Fitting a minibinder to an acyl-CoA dehydrogenase

This site on an acyl-CoA dehydrogenase from Actinomycetes posed a problem of mixed chemistry. A loop tryptophan, strand backbone and an acidic helix lay close together, with arginines among them. A 64-residue minibinder had to cover the greasy patches while compensating the polar groups for any water it displaced.

The target sequence was: MDPQLETALVPVLRDLRRTGAPLPARLEDSDWDQSTDSATAMLWSAGGSGVGIRVFRDASLVDQVVDVTDQVQEWAVEELAVSGRTDWPPCPKHPGTHPLRAERHDGAAWWACPRDGTPVAEVGTVG

The starting binder was: NELWDFDVQMRFYFRRVARKLKNYIRKNGGNTDFDFEDPELREILQEGYDNYEKFSKEFEEITQ

Co-folded model of the target and the binder:
């Protein structure tokens, strides 16, 4: 797998592991976007379904982390939906209503409340 | 495989629009009574339309 994508994935994978959320069964190198501007892979579920993930090579690492965190979160929430829970990571200000959103704040990737924009925890530290 | 890549790409780009719409709804407190003149909402819907145009053309090329 491309090192830029591998590096960008580290924080959200740490959050999944530490919170007991679903983990990808496999991350597989794949050129599904057919673009030299992107670092891409397939993210495979244990059940055998998969989604594409991507970062832009010319984006900053912070923007790559924000982008791929959003993609992995969508996958993780869909995996959790079979158990009736879709708010990962939960917003501590509004529990049970919406998950946090990955955003850029002050040069870093943060989980933030989507309602008021308040940064809650840096991506990779929620667990 | 061209058909496999098309499936992955199409799902990726439309899922991105769906995520943006969900986040927009969440920002407005889960209320679904929207102002369709809101520039942020219009931009999300325009991305959806642009994706539709892109993949419609690719589908026609594949099925020639």
């Amino acid at each position: 797998m491309d090192p830029q994508l591998e590096t960008a994935l580290v924080p959200v994978l740490r959050d999944l592991r530490r919170t007991g959320a679903p983990l990808p069964a496999r991350l597989e190198d794949s050129d599904w976007d057919q673009s030299t501007d992107s670092a891409t892979a397939m993210l495979w579920s244990a059940g055998g379904s998969g989604v594409g993930i991507r970062v832009f090579r010319d984006a900053s690492l912070v923007d790559q982390v924000v982008d791929v965190t959003d993609q992995v979160q969508e996958w993780a929430v869909e995996e959790l939906a079979v158990s009736g829970r879709t708010d990962w990571p939960p917003c501590p200000k509004h529990p049970g209503t919406h998950p946090l959103r990955a955003e850029r704040h002050d040069g870093a990737a943060w989980w933030a409340c989507p309602r008021d924009g308040t940064p809650v925890a840096e991506v990779g530290t929620v667990g | 495989n061209e058909l496999w890549d098309f499936d992955v790409q199409m799902r990726f780009y439309f899922r991105r629009v769906a995520r943006k719409l969900k986040n927009y709804i969440r920002k407005n407190g889960g209320n679904t009574d929207f102002d369709f003149e809101d520039p942020e909402l219009r931009e999300i819907l325009q991305e959806g339309y642009d994706n539709y145009e892109k993949f419609s053309k690719e589908f026609e090329e594949i099925t020639q």

Every structure here was computed, and every verdict on binding was inferred from those models, with nothing measured. Each round altered the best design so far, called the parent, and was judged against it.

In round one, Y13R was predicted to weaken binding greatly. Tyr13, on the binder's first helix, had formed a hydrogen bond with target Arg54, and the variant could not be placed reliably. Setting a positive charge where that arginine's partner had been was a likely cause.

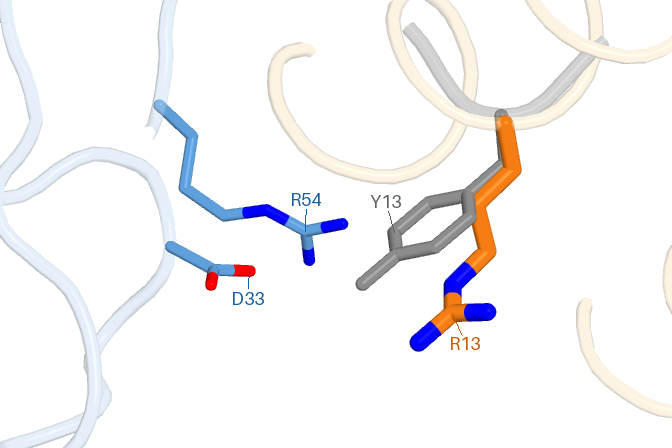
Y13R is overlaid on the parent's pose, with the old side chain gray, the new one orange, and target Asp33 and Arg54 blue. These views use one predicted model apiece and draw its polar contacts as dashes; the description keeps to bonds found in a majority of the models.

R16I came next and was predicted to be harmful. Binder Arg16 had sat near the like charge of target Arg54, so removing it might have seemed a relief, yet isoleucine left the binding mode uncertain. The contacts did not explain this, and the parent stayed.

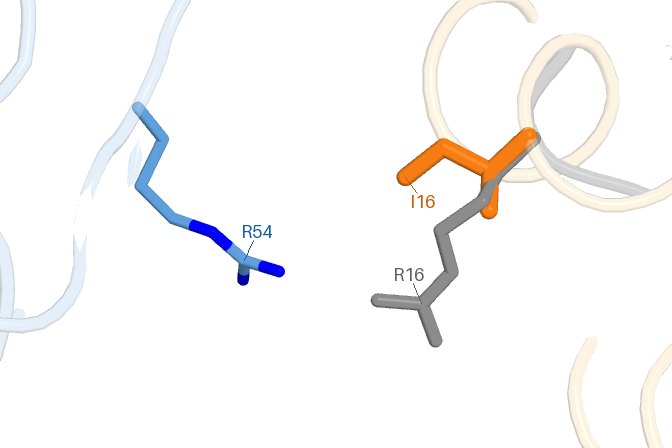
R16I is laid onto the parent's pose beside target Arg54.

Round three, F12W/Y13L, was predicted to be very harmful. Binder Phe12 had nestled among target Trp32, Arg54 and Gln71, next to the hydrogen bond made by binder Tyr13. No dependable complex emerged. Tryptophan may have been too bulky, and leucine had no hydroxyl to offer, but the two effects could not be separated.

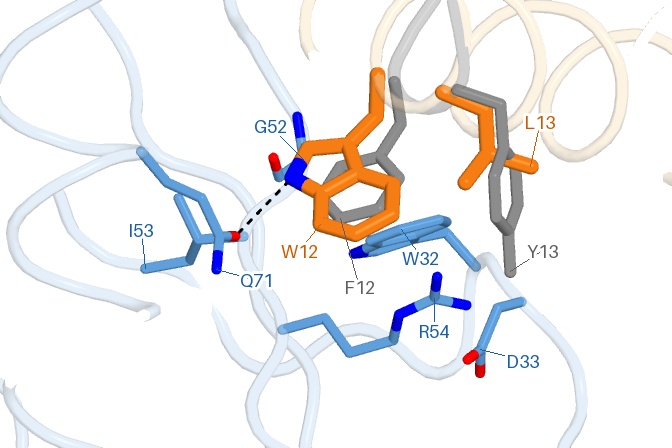
F12W/Y13L is shown with target Trp32, Asp33, Gly52, Ile53, Arg54 and Gln71.

Round four, W4R/R26Y, was predicted to strengthen binding. Near the start of the first helix, binder Trp4 had rested on target Trp44, whereas arginine found no lasting partner. At the far end, binder Tyr26 lay against target His98, Pro99 and Pro114, as the arginine had, and binder Phe12 also gained contact with target Gly52. Aromatic rings often stack well on prolines, which might explain the gain, though neither change was tested alone. Both passed into the new parent.

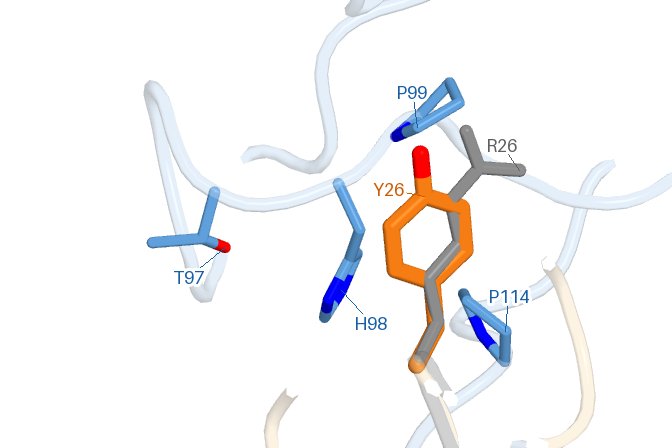
R26Y is shown with target Thr97, His98, Pro99 and Pro114.

Q9M, in round five, was predicted to be helpful and was carried forward. Binder Gln9 had touched target Trp32 and hydrogen-bonded to its backbone. Methionine gave up that bond but lay across both Trp32 and Asp33 of the target loop, suggesting that a flexible, nonpolar chain suited the spot. The binder also shifted. Its Arg15 reached target Val51 and Glu74, while its Arg16 left target Arg54 and replaced binder Arg19 in a salt bridge with target Asp70.

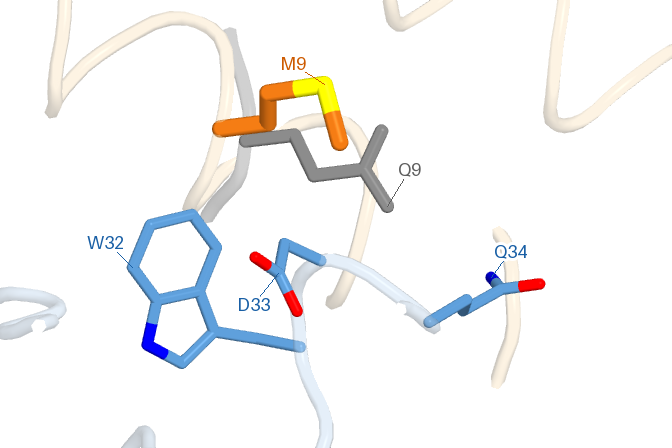
Q9M appears beside target Trp32, Asp33 and Gln34.

For R16G, in round six, the prediction was much weaker binding. In this parent, binder Arg16 paired with target Asp70 and leaned on target Glu74. Glycine could do neither, and the model found no convincing placement. As isoleucine had also fared badly, a long polar side chain may have mattered here, and glycine may additionally have loosened the helix.

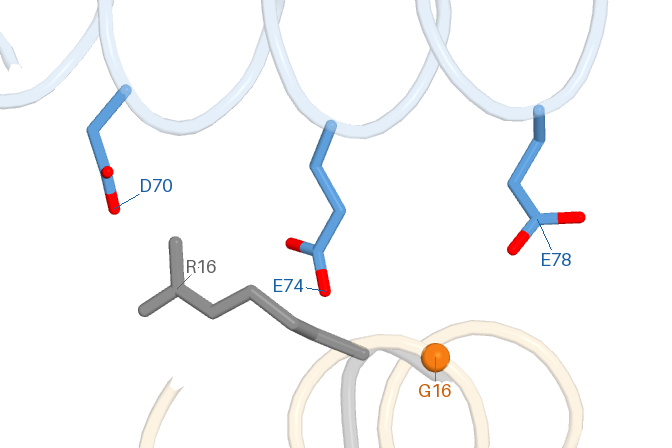
R16G is shown with target Asp70, Glu74 and Glu78.

Round seven combined D5P/R15I and was predicted to weaken binding sharply. Binder Asp5 had touched target Trp32, but proline held no steady contact. Binder Arg15 had lain along target Val51 and Glu74 and formed a salt bridge with target Glu78, whereas isoleucine merely rested against Glu78. The binder moved, its Met9 leaving target Asp33 and its Phe12 leaving target Gly52. Helix distortion by proline, the shorter branched side chain, or both could have been responsible.

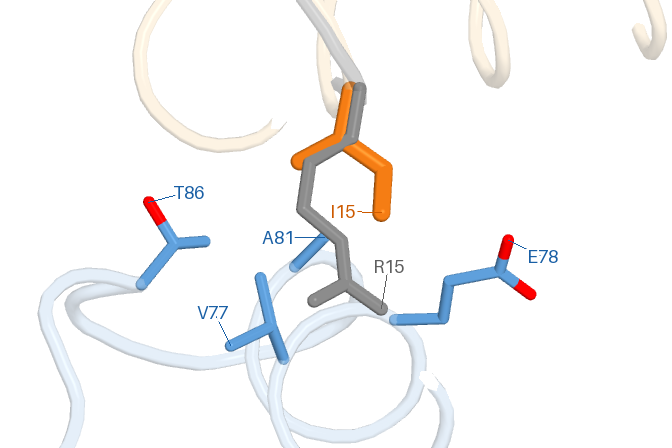
R15I is shown with the parent laid onto the new pose, near target Val77, Glu78, Ala81 and Thr86.

R15Y/E58L followed and was predicted to be strongly harmful. Binder Tyr15 only grazed target Val51, losing the bridge to target Glu78, and on the binder's second helix, leucine removed the salt bridge from Glu58 to target Arg54. In the shifted pose, binder Arg16 returned toward target Arg54, and binder Arg19 regained target Asp70. Losing charge pairs on both helices may have been too costly, although neither change could be blamed alone.

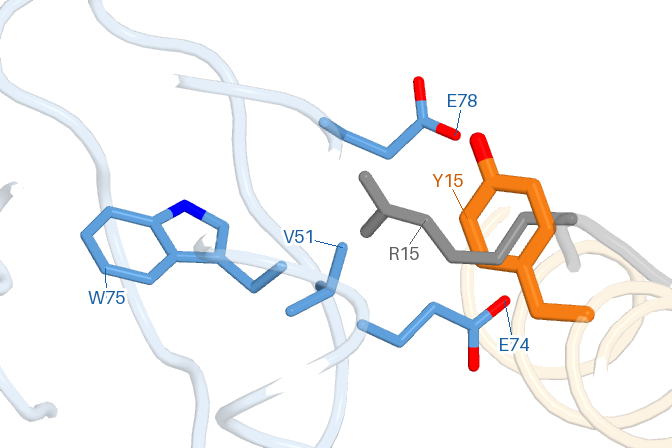
R15Y appears with target Val51, Glu74, Trp75 and Glu78.

In round nine, V8Y was predicted to weaken binding severely. Binder Val8 had fitted against target Trp32 and Met42, and with tyrosine there the model could not settle on a complex. The space probably had no room for a large ring.

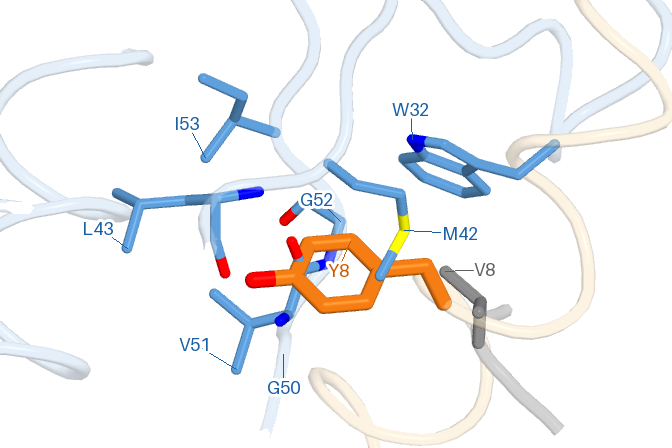
V8Y is overlaid on the parent's pose, among target residues including Trp32, Met42, Gly50 and Gly52.

Round ten brought R11Y, predicted to be very harmful. Binder Arg11 had hydrogen-bonded to the backbone of target Gly50, while the tyrosine variant had no trustworthy pose. A rigid ring presumably could not reproduce the reach and bonding geometry of arginine.

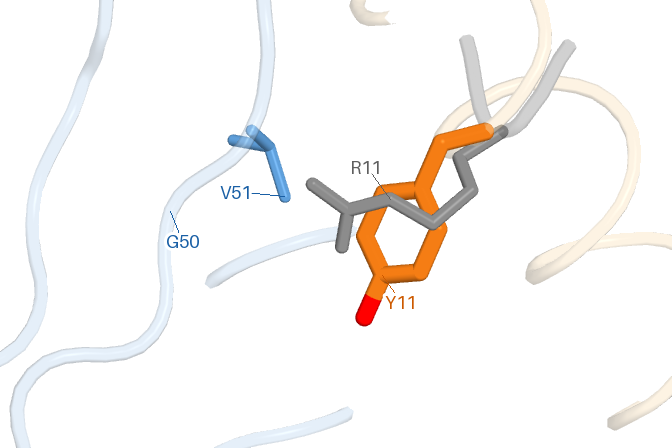
R11Y is laid onto the parent's pose beside target Gly50 and Val51.

With V8L/R19N, in round eleven, predicted binding became far weaker. In the parent, binder Val8 met target Trp32 and Met42, and binder Arg19 paired with target Glu74 while touching target Val77. The variant could not be positioned with confidence. Leucine may have crowded its site, or asparagine may have fallen short of the acidic helix.

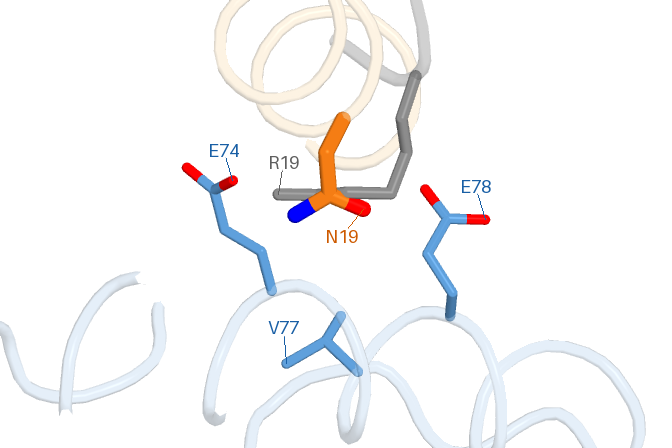
R19N is shown with target Glu74, Val77 and Glu78.

R15F, in round twelve, was predicted to be harmless, leaving binding about level, and was not kept. Binder Phe15 just brushed target Val51, and the bridge to target Glu78 was gone. As the pose adjusted, binder Arg19 switched from target Glu74 to Asp70, and binder Arg16 moved from those acids toward target Arg54. The Glu78 bridge thus seemed dispensable, which cast suspicion on the accompanying changes in rounds seven and eight without clearing isoleucine or tyrosine.

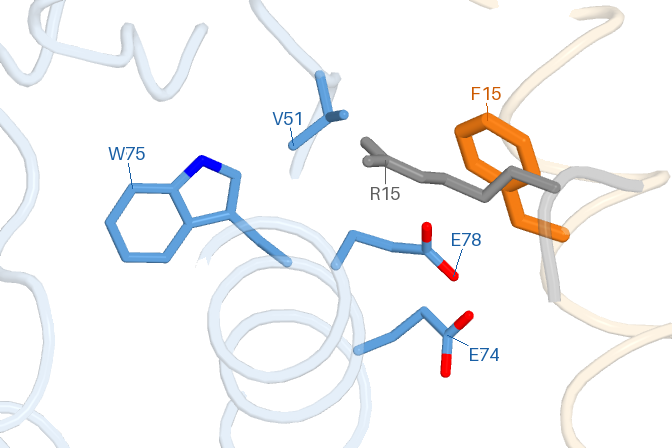
R15F appears with target Val51, Glu74, Trp75 and Glu78.

Round thirteen, R19F, was predicted to weaken binding greatly. Binder Arg19 had offered a salt bridge to target Glu74 and contact with target Val77, and no reliable arrangement survived its replacement. An uncharged ring was probably a poor partner for this acidic surface.

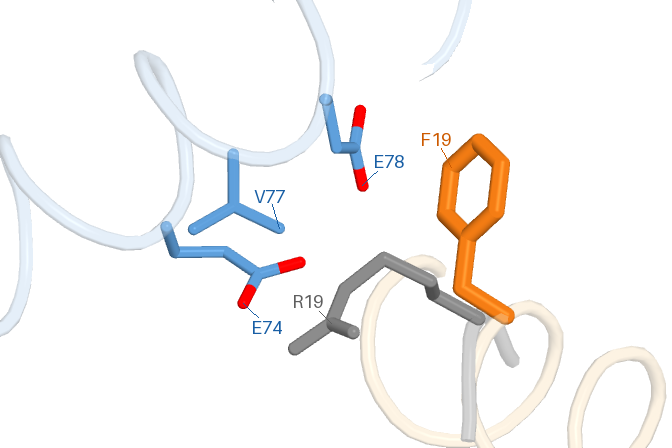
R19F is overlaid on the parent's pose near target Glu74, Val77 and Glu78.

Round fourteen, R19K, was predicted to strengthen binding, and the variant became the parent. Where arginine had paired with target Glu74, binder Lys19 lay against target Asp70 and Glu74, formed a salt bridge with Asp70, and hydrogen-bonded to that residue's backbone and to target Gln73. Its compact charged tip may have fitted this polar cluster better. The accompanying shift brought binder Lys22 to target Glu74 and binder Asn23 to target Arg101. In exchange, binder Arg15 and Arg16 left Glu74, and Arg16 gave up Asp70 to sit near target Arg54 again.

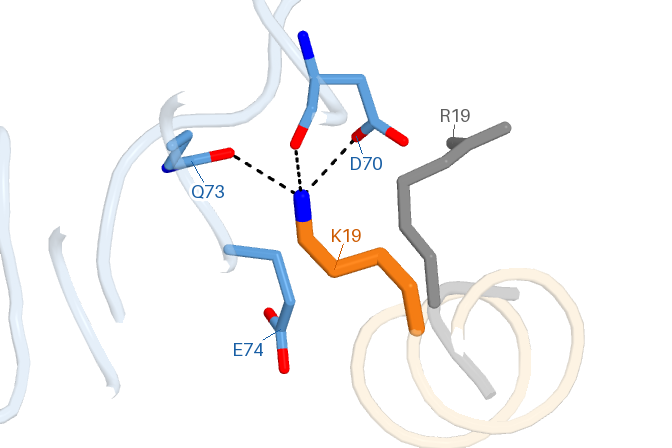
R19K is shown with the parent laid onto the new pose, beside target Asp70, Gln73 and Glu74.

K19H, in round fifteen, was predicted to be highly harmful. In place of the lysine's polar network, binder His19 only skimmed target Glu74 and Val77. The binder shifted, its Arg11 losing target Gly50 and its Phe12 losing target Gly52. Histidine, shorter and mostly neutral, apparently lacked the reach and charge for this position.

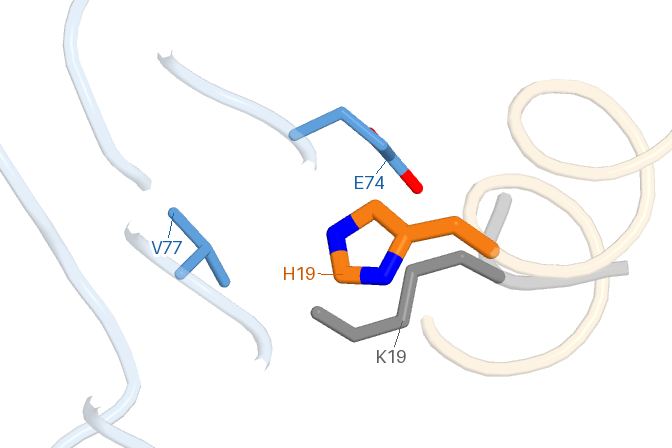
K19H is shown with the parent laid onto the new pose, near target Glu74 and Val77.

In round sixteen, R4K was predicted to make essentially no difference. Neither side chain at binder position 4 kept a stable hold on the target, so swapping one positive residue for another plausibly mattered little. The parent retained arginine.

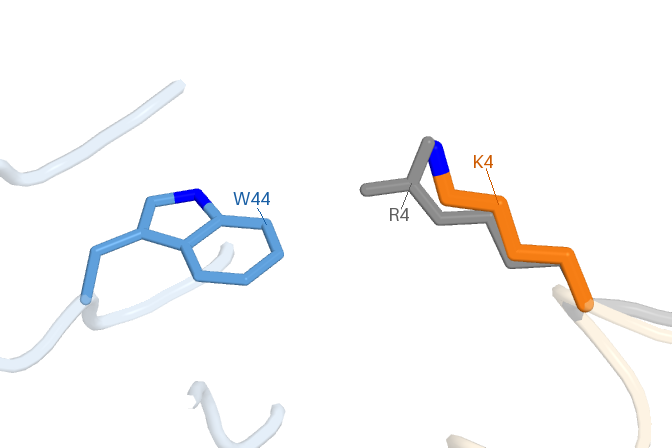
R4K appears with target Trp44.

The best design overall carried W4R/Q9M/R19K/R26Y, had a confidently modelled interface, and was predicted to bind far better than the start. Its sequence was: NELRDFDVMMRFYFRRVAKKLKNYIYKNGGNTDFDFEDPELREILQEGYDNYEKFSKEFEEITQ

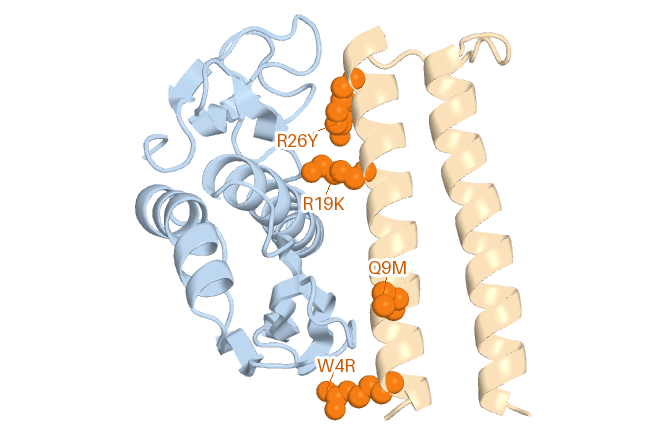
The whole final complex shows the target in pale blue and the binder in pale orange, with side chains that differ from the start as orange spheres.

Taken together, the predictions favored a binder whose first helix matched each patch of the target in turn. Around target Trp32, they favored a small valine at binder position 8, a flexible methionine at 9 and phenylalanine at 12. Along the strand, they favored binder Arg11 and Tyr13 as hydrogen-bond partners for target Gly50 and Arg54. Toward the acidic helix, they preferred lysine at binder position 19 and arginine at 16, despite the nearby like charge. Binder Tyr26 sat against the target's prolines, although its support came only from a paired change, while position 4 tolerated lysine and position 15 phenylalanine.

The predictions argued against tyrosine at binder position 8 or 11, arginine at 13, isoleucine or glycine at 16, and uncharged rings at 19, where the target's acids appeared to want a long, flexible side chain ending in a positive charge.